# Shaping a minibinder against an invertase inhibitor

Our target is an invertase inhibitor from Asparagales: MKLLTILLLFLHSIILSAHHHHHHHHPDIVQDTCKKCSSPDANYTLCVDSFDSIPRSHRADLRGLGVIAAKLGARNAKLVRSKVRTMLKSHPKDGAGYLTSCLETCLELYSDSVSGLKDSATAIRGGRYDYANVAISAAVDAPGECEDGFSEGGIDSLLTEENHEFFGHAVIALDVTAMLQGQTR

We start from this minibinder: MPDWLRRRLARLLGDPRARRPGDWRGQLTDEDRAEYEAFIASIDPDDPRAPGLFARSSRRLKRRILERLAA

Predicted complex (target, then binder):
Amino acid sequence: MKLLTILLLFLHSIILSAHHHHHHHHPDIVQDTCKKCSSPDANYTLCVDSFDSIPRSHRADLRGLGVIAAKLGARNAKLVRSKVRTMLKSHPKDGAGYLTSCLETCLELYSDSVSGLKDSATAIRGGRYDYANVAISAAVDAPGECEDGFSEGGIDSLLTEENHEFFGHAVIALDVTAMLQGQTR
Amino acid sequence: MPDWLRRRLARLLGDPRARRPGDWRGQLTDEDRAEYEAFIASIDPDDPRAPGLFARSSRRLKRRILERLAA
């Protein structure tokens, strides 16, 4: 029937127009920001995937992305902290004094990172980028210092994957905050 | 000097992130550096707890810097 054919042509035209407008008009703030991450350790794919996990990222400005990145870093640090707490409950009676000391050190480092990244999110929201830069740069050290304890004791790390993953998130927050600092010069 | 201590000092002194504006290492005063170096010199490198002591000293410096910025 002609009516159905006309409706299908209208729907097809609307879909094509939407695709053409998207193609011509909008750089995506997430992709643009992730391309500008300048740290040698920056991971573009991790950056895009991390922001995509928070759909409102695509409607944010750079300050909003900085807040989201700091909160994602804090969330990841909480997961590592929780895992370390569980490990400490499971191992203290086995007499592994050095291993317990390594895990306690990692717990302190990740607890500081949780607080520092939460405070950074608040600071970024308030435009205090100097504070955020310092707090996030301190959090970036935590995975390496945690790993160093295992390496220096000559034992296999229990947290290599967790330390690597947190480092990736912390670097994103660092690079976005550095961009924000550069805008306010 | 033990190898682990040499590696930690090399990372602290040669970290390329220290050149970034606002990196916590760039907020160290000469007094902070002298205090940190004196603390490091006081650690027995043969103490099995020495690596944890290094991590704690760095945490103390970072906390002090953040407190100054918050004031």
């Amino acid at each position: 029937m002609k009516l159905l054919t006309i409706l299908l042509l209208f729907l097809h035209s609307i879909i094509l127009s939407a695709h053409h407008h998207h193609h011509h008009h909008h750089p995506d703030i997430v992709q643009d920001t992730c391309k500008k991450c300048s740290s040698p350790d920056a991971n573009y794919t991790l950056c895009v995937d991390s922001f995509d996990s928070i759909p409102r990222s695509h409607r944010a400005d750079l300050r909003g992305l900085g807040v989201i990145a700091a909160k994602l870093g804090a969330r990841n640090a909480k997961l590592v902290r929780s895992k370390v707490r569980t490990m400490l409950k499971s191992h203290p009676k086995d007499g592994a004094g050095y291993l317990t000391s390594c895990l306690e050190t990692c717990l302190e480092l990740y607890s500081d990172s949780v607080s520092g990244l939460k405070d950074s999110a608040t600071a970024i929201r308030g435009g205090r980028y100097d504070y955020a830069n310092v707090a996030i740069s301190a959090a970036v050290d935590a995975p390496g210092e945690c790993e160093d304890g295992f390496s220096e004791g000559g034992i296999d790390s229990l947290l290599t994957e967790e330390n690597h993953e947190f480092f990736g998130h912390a670097v994103i927050a660092l690079d976005v905050t550095a961009m924000l600092q550069g805008q306010t010069r | 000097m033990p190898d682990w201590l040499r590696r930690r000092l090399a990372r602290l002194l040669g970290d390329p992130r220290a050149r970034r504006p606002g990196d916590w290492r760039g907020q160290l005063t000469d007094e902070d550096r002298a205090e940190y170096e004196a603390f490091i010199a006081s650690i027995d490198p043969d103490d099995p707890r020495a690596p944890g002591l290094f991590a704690r000293s760095s945490r103390r410096l970072k906390r002090r810097i953040l407190e100054r910025l918050a004031a």

Nothing here is measured in a lab: every structure and every outcome is a computed prediction.

## The binder's loop

Modeling suggests that, with G to Y at position 22 and S to K at position 58, the binder loses affinity. Its G22 makes a backbone hydrogen bond with target V134. The tyrosine gives that up to lie against target N133, A178 and Q181, and the pose shifts. On helix 3, the lysine gains a salt bridge to target E145. We cannot separate the two mutations, and we keep neither.

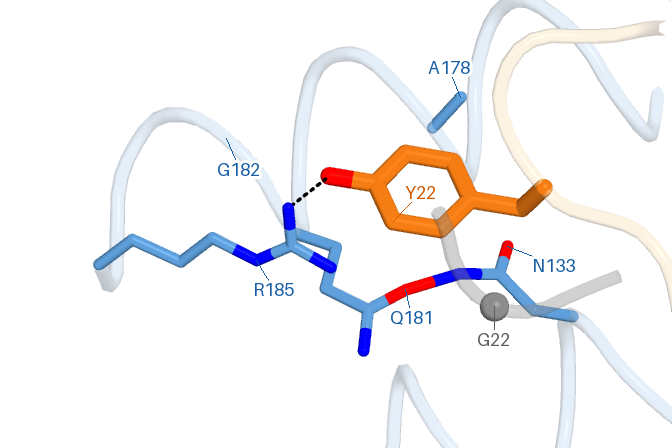
G to Y at position 22, with the old binder laid onto the new pose, the old residue gray, the new one orange, and target residues including N133, A178 and Q181 blue. Throughout, dashed lines are the polar contacts of just the one model drawn; the text follows the consensus of the predictions, so the two can differ.

D to Q at position 23, applied to the starting design, yields a looser predicted binder. The aspartate only grazes target S137, while the glutamine settles against it. But next door, the binder's G22 loses its backbone bond, so the loop may be sitting less comfortably.

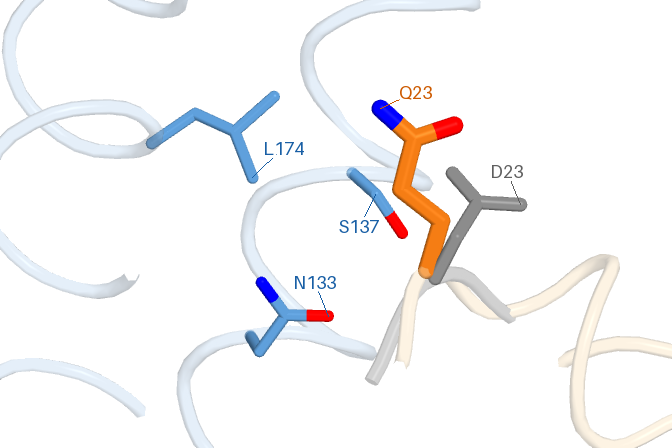
D to Q at position 23, beside target N133, S137 and L174.

With G to N at position 22, affinity is expected to decrease. The asparagine hydrogen-bonds to target N133 and touches L174, yet the backbone bond to V134 goes again. Both replacements at 22 fit the idea that this loop prefers glycine, which can adopt backbone shapes that other residues find awkward. Our starting sequence remains the working design.

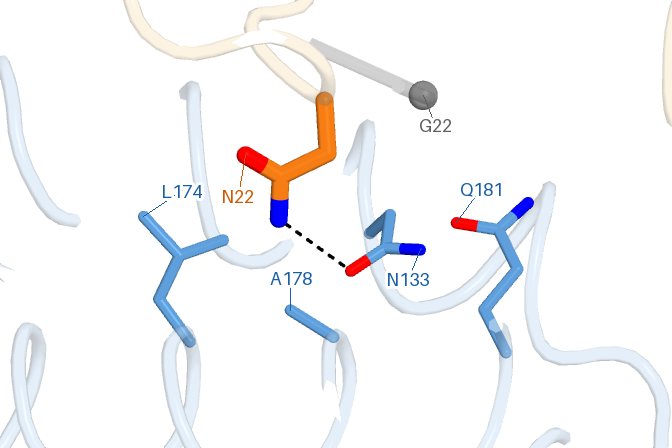
G to N at position 22, near target N133, L174 and A178.

## Helix 3 and the supporting scaffold

Modeling suggests that, on changing L to A at position 53, the binder gains affinity. Neither residue holds a contact with the target, and elsewhere binder R17 loses its salt bridge to target D141, so the contacts don't explain the gain. This becomes the working design.

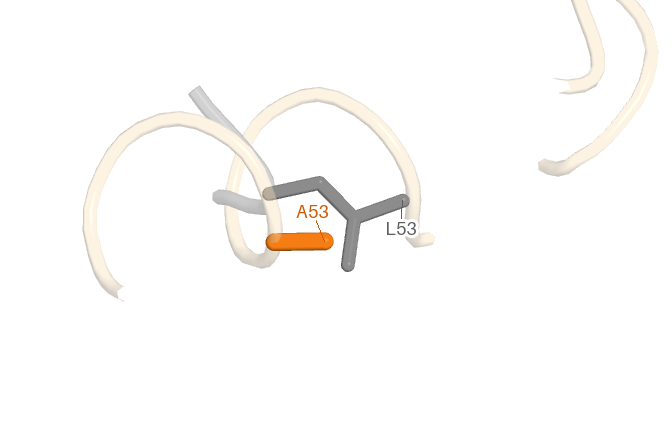
L to A at position 53, with no target residue close enough to draw.

F to V at position 54, S to A at position 57 and R to Q at position 59, applied together, yield a tighter predicted binder. Only position 59 steadily touches the target. The arginine bridges to target E108 and D112; the glutamine still rests on L109 and hydrogen-bonds to D112. Meanwhile binder R63 picks up E108, perhaps making the charge at 59 dispensable. We can't credit any one mutation, and we carry all three forward.

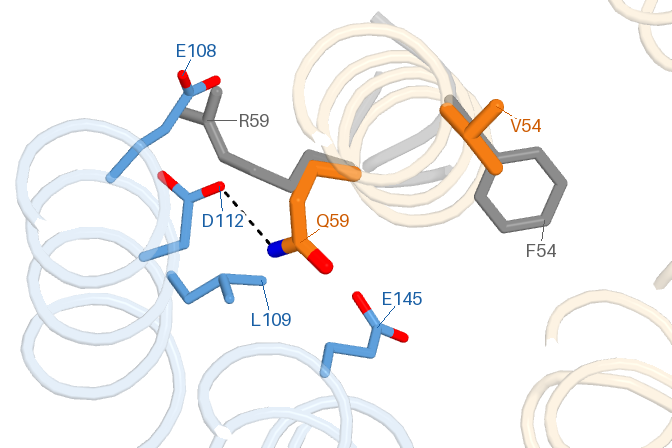
R to Q at position 59 and F to V at position 54, with target E108, L109, D112 and E145.

If we change E to R at position 37, predicted affinity stays about where it is. This helix 2 position has no lasting target contact with either charge, which probably explains the indifference. We keep the glutamate.

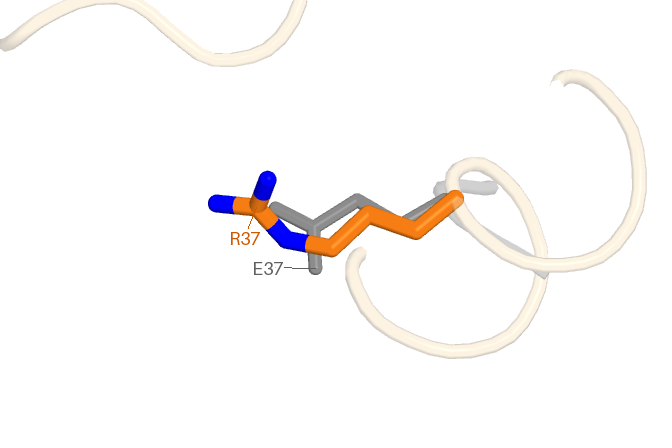
E to R at position 37, with no target residue within drawing range.

L to A at position 28 yields a binder predicted to be roughly equivalent to the working design. Neither side chain engages the target from this loop position, and target E108 simply trades binder R63 for R56 as its partner. The working design stands.

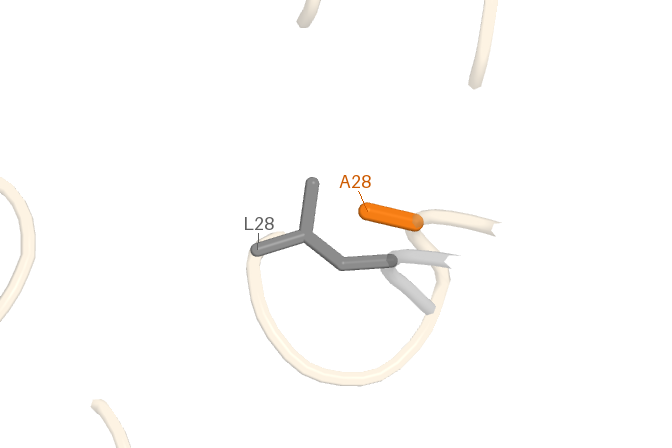
L to A at position 28, with no target residue near enough to show.

## The hydrophobic patch and its acidic neighbors

Modeling suggests that, with R to Q at position 8, R to V at position 63 and L to I at position 66, the binder loses a great deal of affinity. Look at what each gives up. R8 bridges to target D148 and E152, and R63 to target E108 and D112; their neutral replacements hardly reach those acids. The isoleucine keeps target Y131 and A135 but lets go of V134. Lost charge pairing and poorer packing could both contribute.

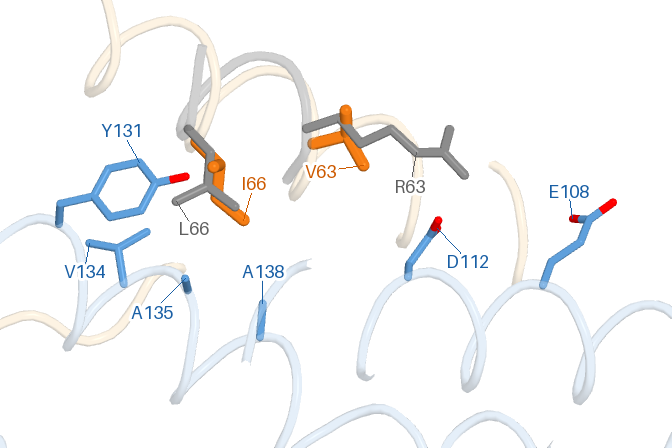
L to I at position 66 and R to V at position 63, facing target E108, D112, Y131, V134 and A135.

W to V at position 24 and A to V at position 70 yield a much looser binder in the prediction. The tryptophan lies across target S137 and A138 and hydrogen-bonds to D141. Valine at 24 keeps a backbone bond to S137 and touches V134 and A138, but its small side chain has no donor for D141. Valine at 70 adds packing against target Y131. We might suspect the missing tryptophan, though this pair cannot settle that.

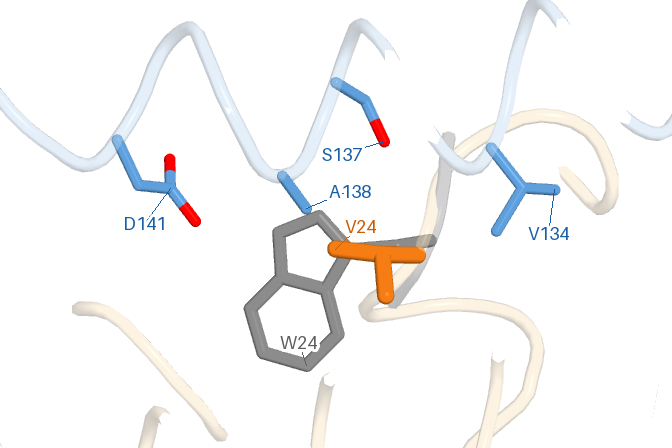
W to V at position 24, over target V134, S137, A138 and D141.

With R to N at position 17 and R to Q at position 20, affinity is expected to fall. Binder R17 pairs with target D41 and D141 and leans on V140, whereas the shorter asparagine holds nothing. Glutamine at 20 stays against target L174 and swaps a hydrogen bond to S39 for one to N133, but loses the bridge to D175. The loop seems to benefit from long, positive side chains.

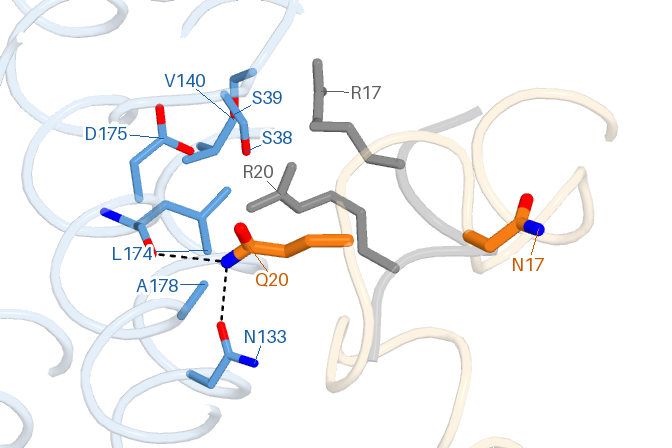
R to Q at position 20 and R to N at position 17, among target S39, N133, V140, L174 and D175.

Modeling suggests that D to E at position 32 and K to Y at position 62 cost the binder affinity. Position 32 makes no stable target contact either way. The lysine, though, bridges to both target D141 and E145. Tyrosine stays on target A138 but hydrogen-bonds to D112 instead, and the binder shifts. The lost charge is the likelier cause, although it isn't tested alone.

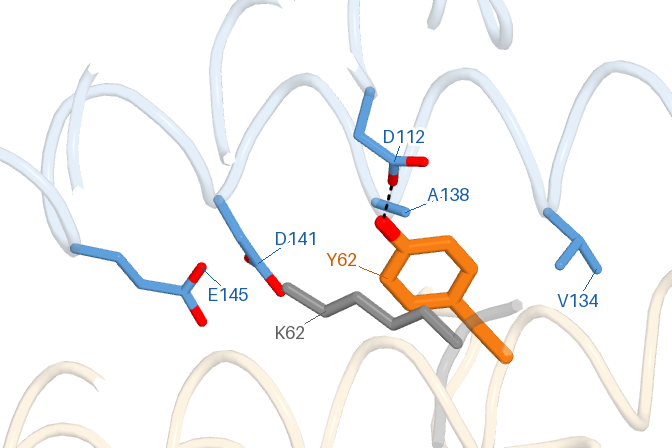
K to Y at position 62, with target D112, A138, D141 and E145.

R to Y at position 63, on its own, yields a looser predicted binder. The tyrosine touches target D112 and hydrogen-bonds to it, but cannot replace the arginine's salt bridges to E108 and D112. Together with the earlier valine, this suggests that the site favors a positive charge. Our working design is unchanged.

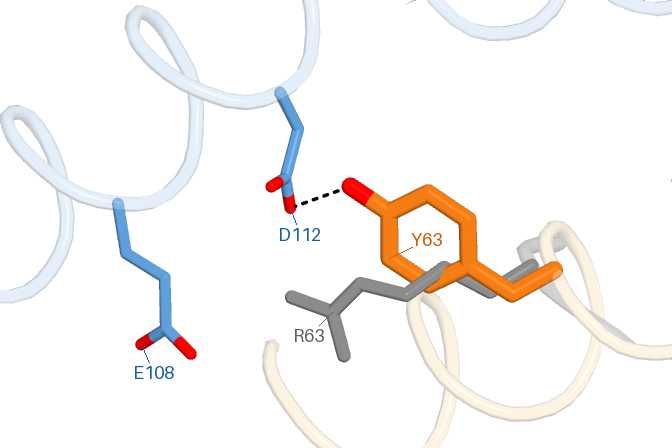
R to Y at position 63, opposite target E108 and D112.

## Around target D141 and E145

If we change D to S at position 15 and L to A at position 28, affinity is predicted to increase. The binder's aspartate sits near target D141, negative against negative, and serine removes that pairing without making a steady contact itself. Binder L12 also comes to rest on target D141 and E145. Since A28, still out of contact, made little difference alone, relief of repulsion at 15 is the likely explanation. Notice that the backbone bond from binder G22 goes here too, so that bond is not indispensable. Both mutations enter the working design.

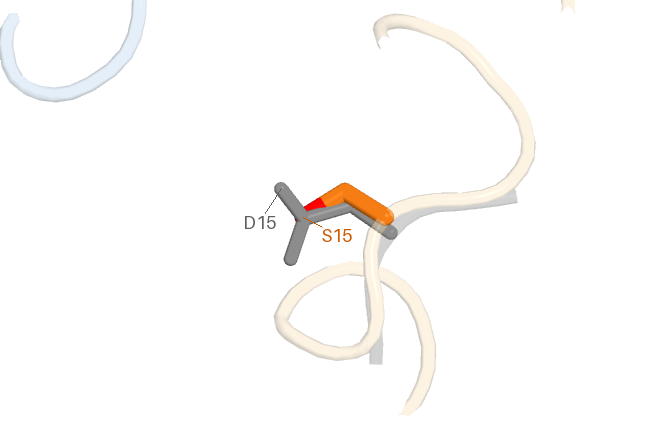
D to S at position 15, with no target residue close enough to appear.

Modeling suggests that, with R to L at position 20, R to H at position 56 and S to R at position 58, the binder loses affinity sharply. Leucine forfeits the hydrogen bonds that R20 makes to target N133 and the backbone of L174. Histidine only brushes target E108, where R56 sits snugly. The new arginine bridges to target E145, as lysine did at 58, but again the combination fares worse, and we can't apportion the blame.

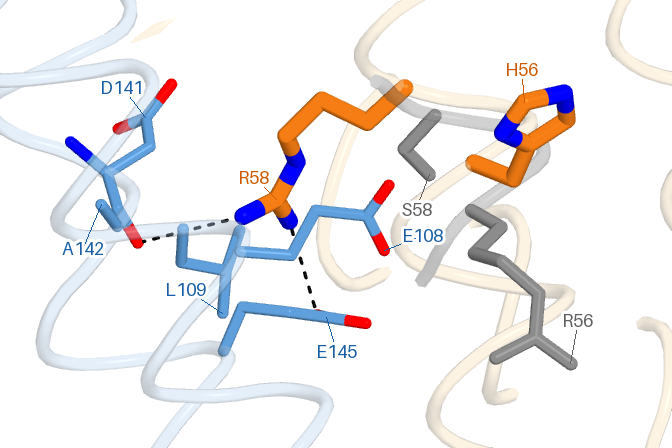
S to R at position 58 and R to H at position 56, near target E108, D141 and E145.

W to M at position 24, applied to the working design, yields a far looser predicted binder. Methionine touches target V134 but loses the packing on S137 and A138 and the hydrogen bonds to S137 and D141. This time the position is isolated. As with valine, being hydrophobic appears insufficient: the site seems to call for tryptophan's broad ring and its hydrogen-bond donor. We keep the tryptophan.

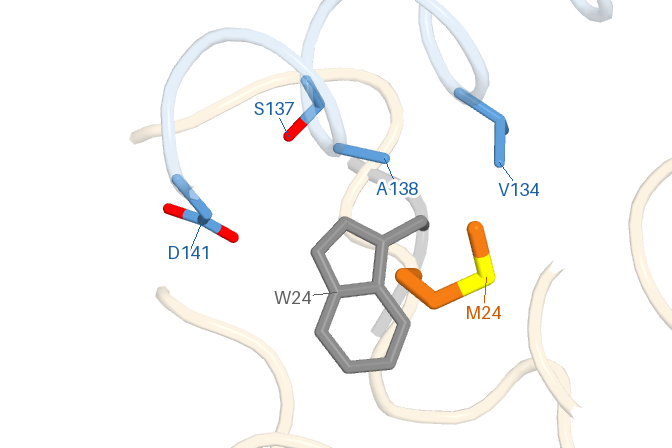
W to M at position 24, over target V134, S137, A138 and D141.

## The interface as a whole

The best design carries S15, A28, A53, V54, A57 and Q59. It has a confidently modeled interface and is predicted to bind far better than the start: MPDWLRRRLARLLGSPRARRPGDWRGQATDEDRAEYEAFIASIDPDDPRAPGAVARASQRLKRRILERLAA

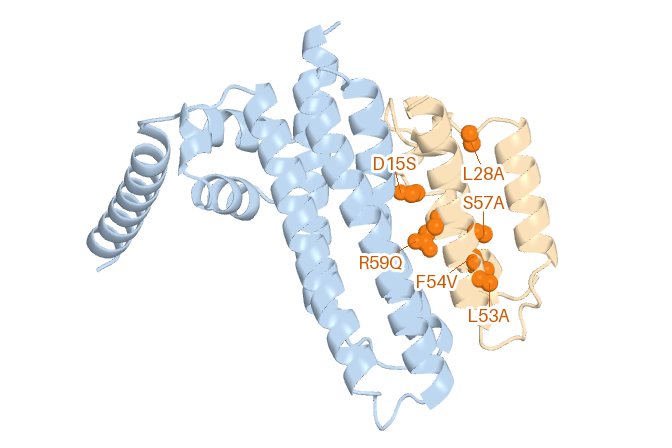
The whole final complex, with the target pale blue, the binder pale orange, and side chains that differ from the start as orange spheres.

So what does this target want? The predictions favor a binder with tryptophan at 24, covering target S137 and A138 and bonding to D141, in a loop that retains G22 and D23. The binder's leucines at 66 and 69 supply hydrophobic cover for target Y131 and V134.

Around that center, the predictions favor positive side chains that reach the target's acids: binder R8 and R11 for D148 and E152, R17 and R25 for D141, K62 for D141 and E145, and R63 for D112. Binder R20 and Q59 add hydrogen bonds. Several of these assignments rest only on contacts or grouped mutations.

The predictions discourage an acid near target D141, a smaller hydrophobic residue at 24, and neutral replacements at 62 or 63. Nor do they reward positive charge everywhere: it makes little difference at 37, and the best design does without it at 58 and 59.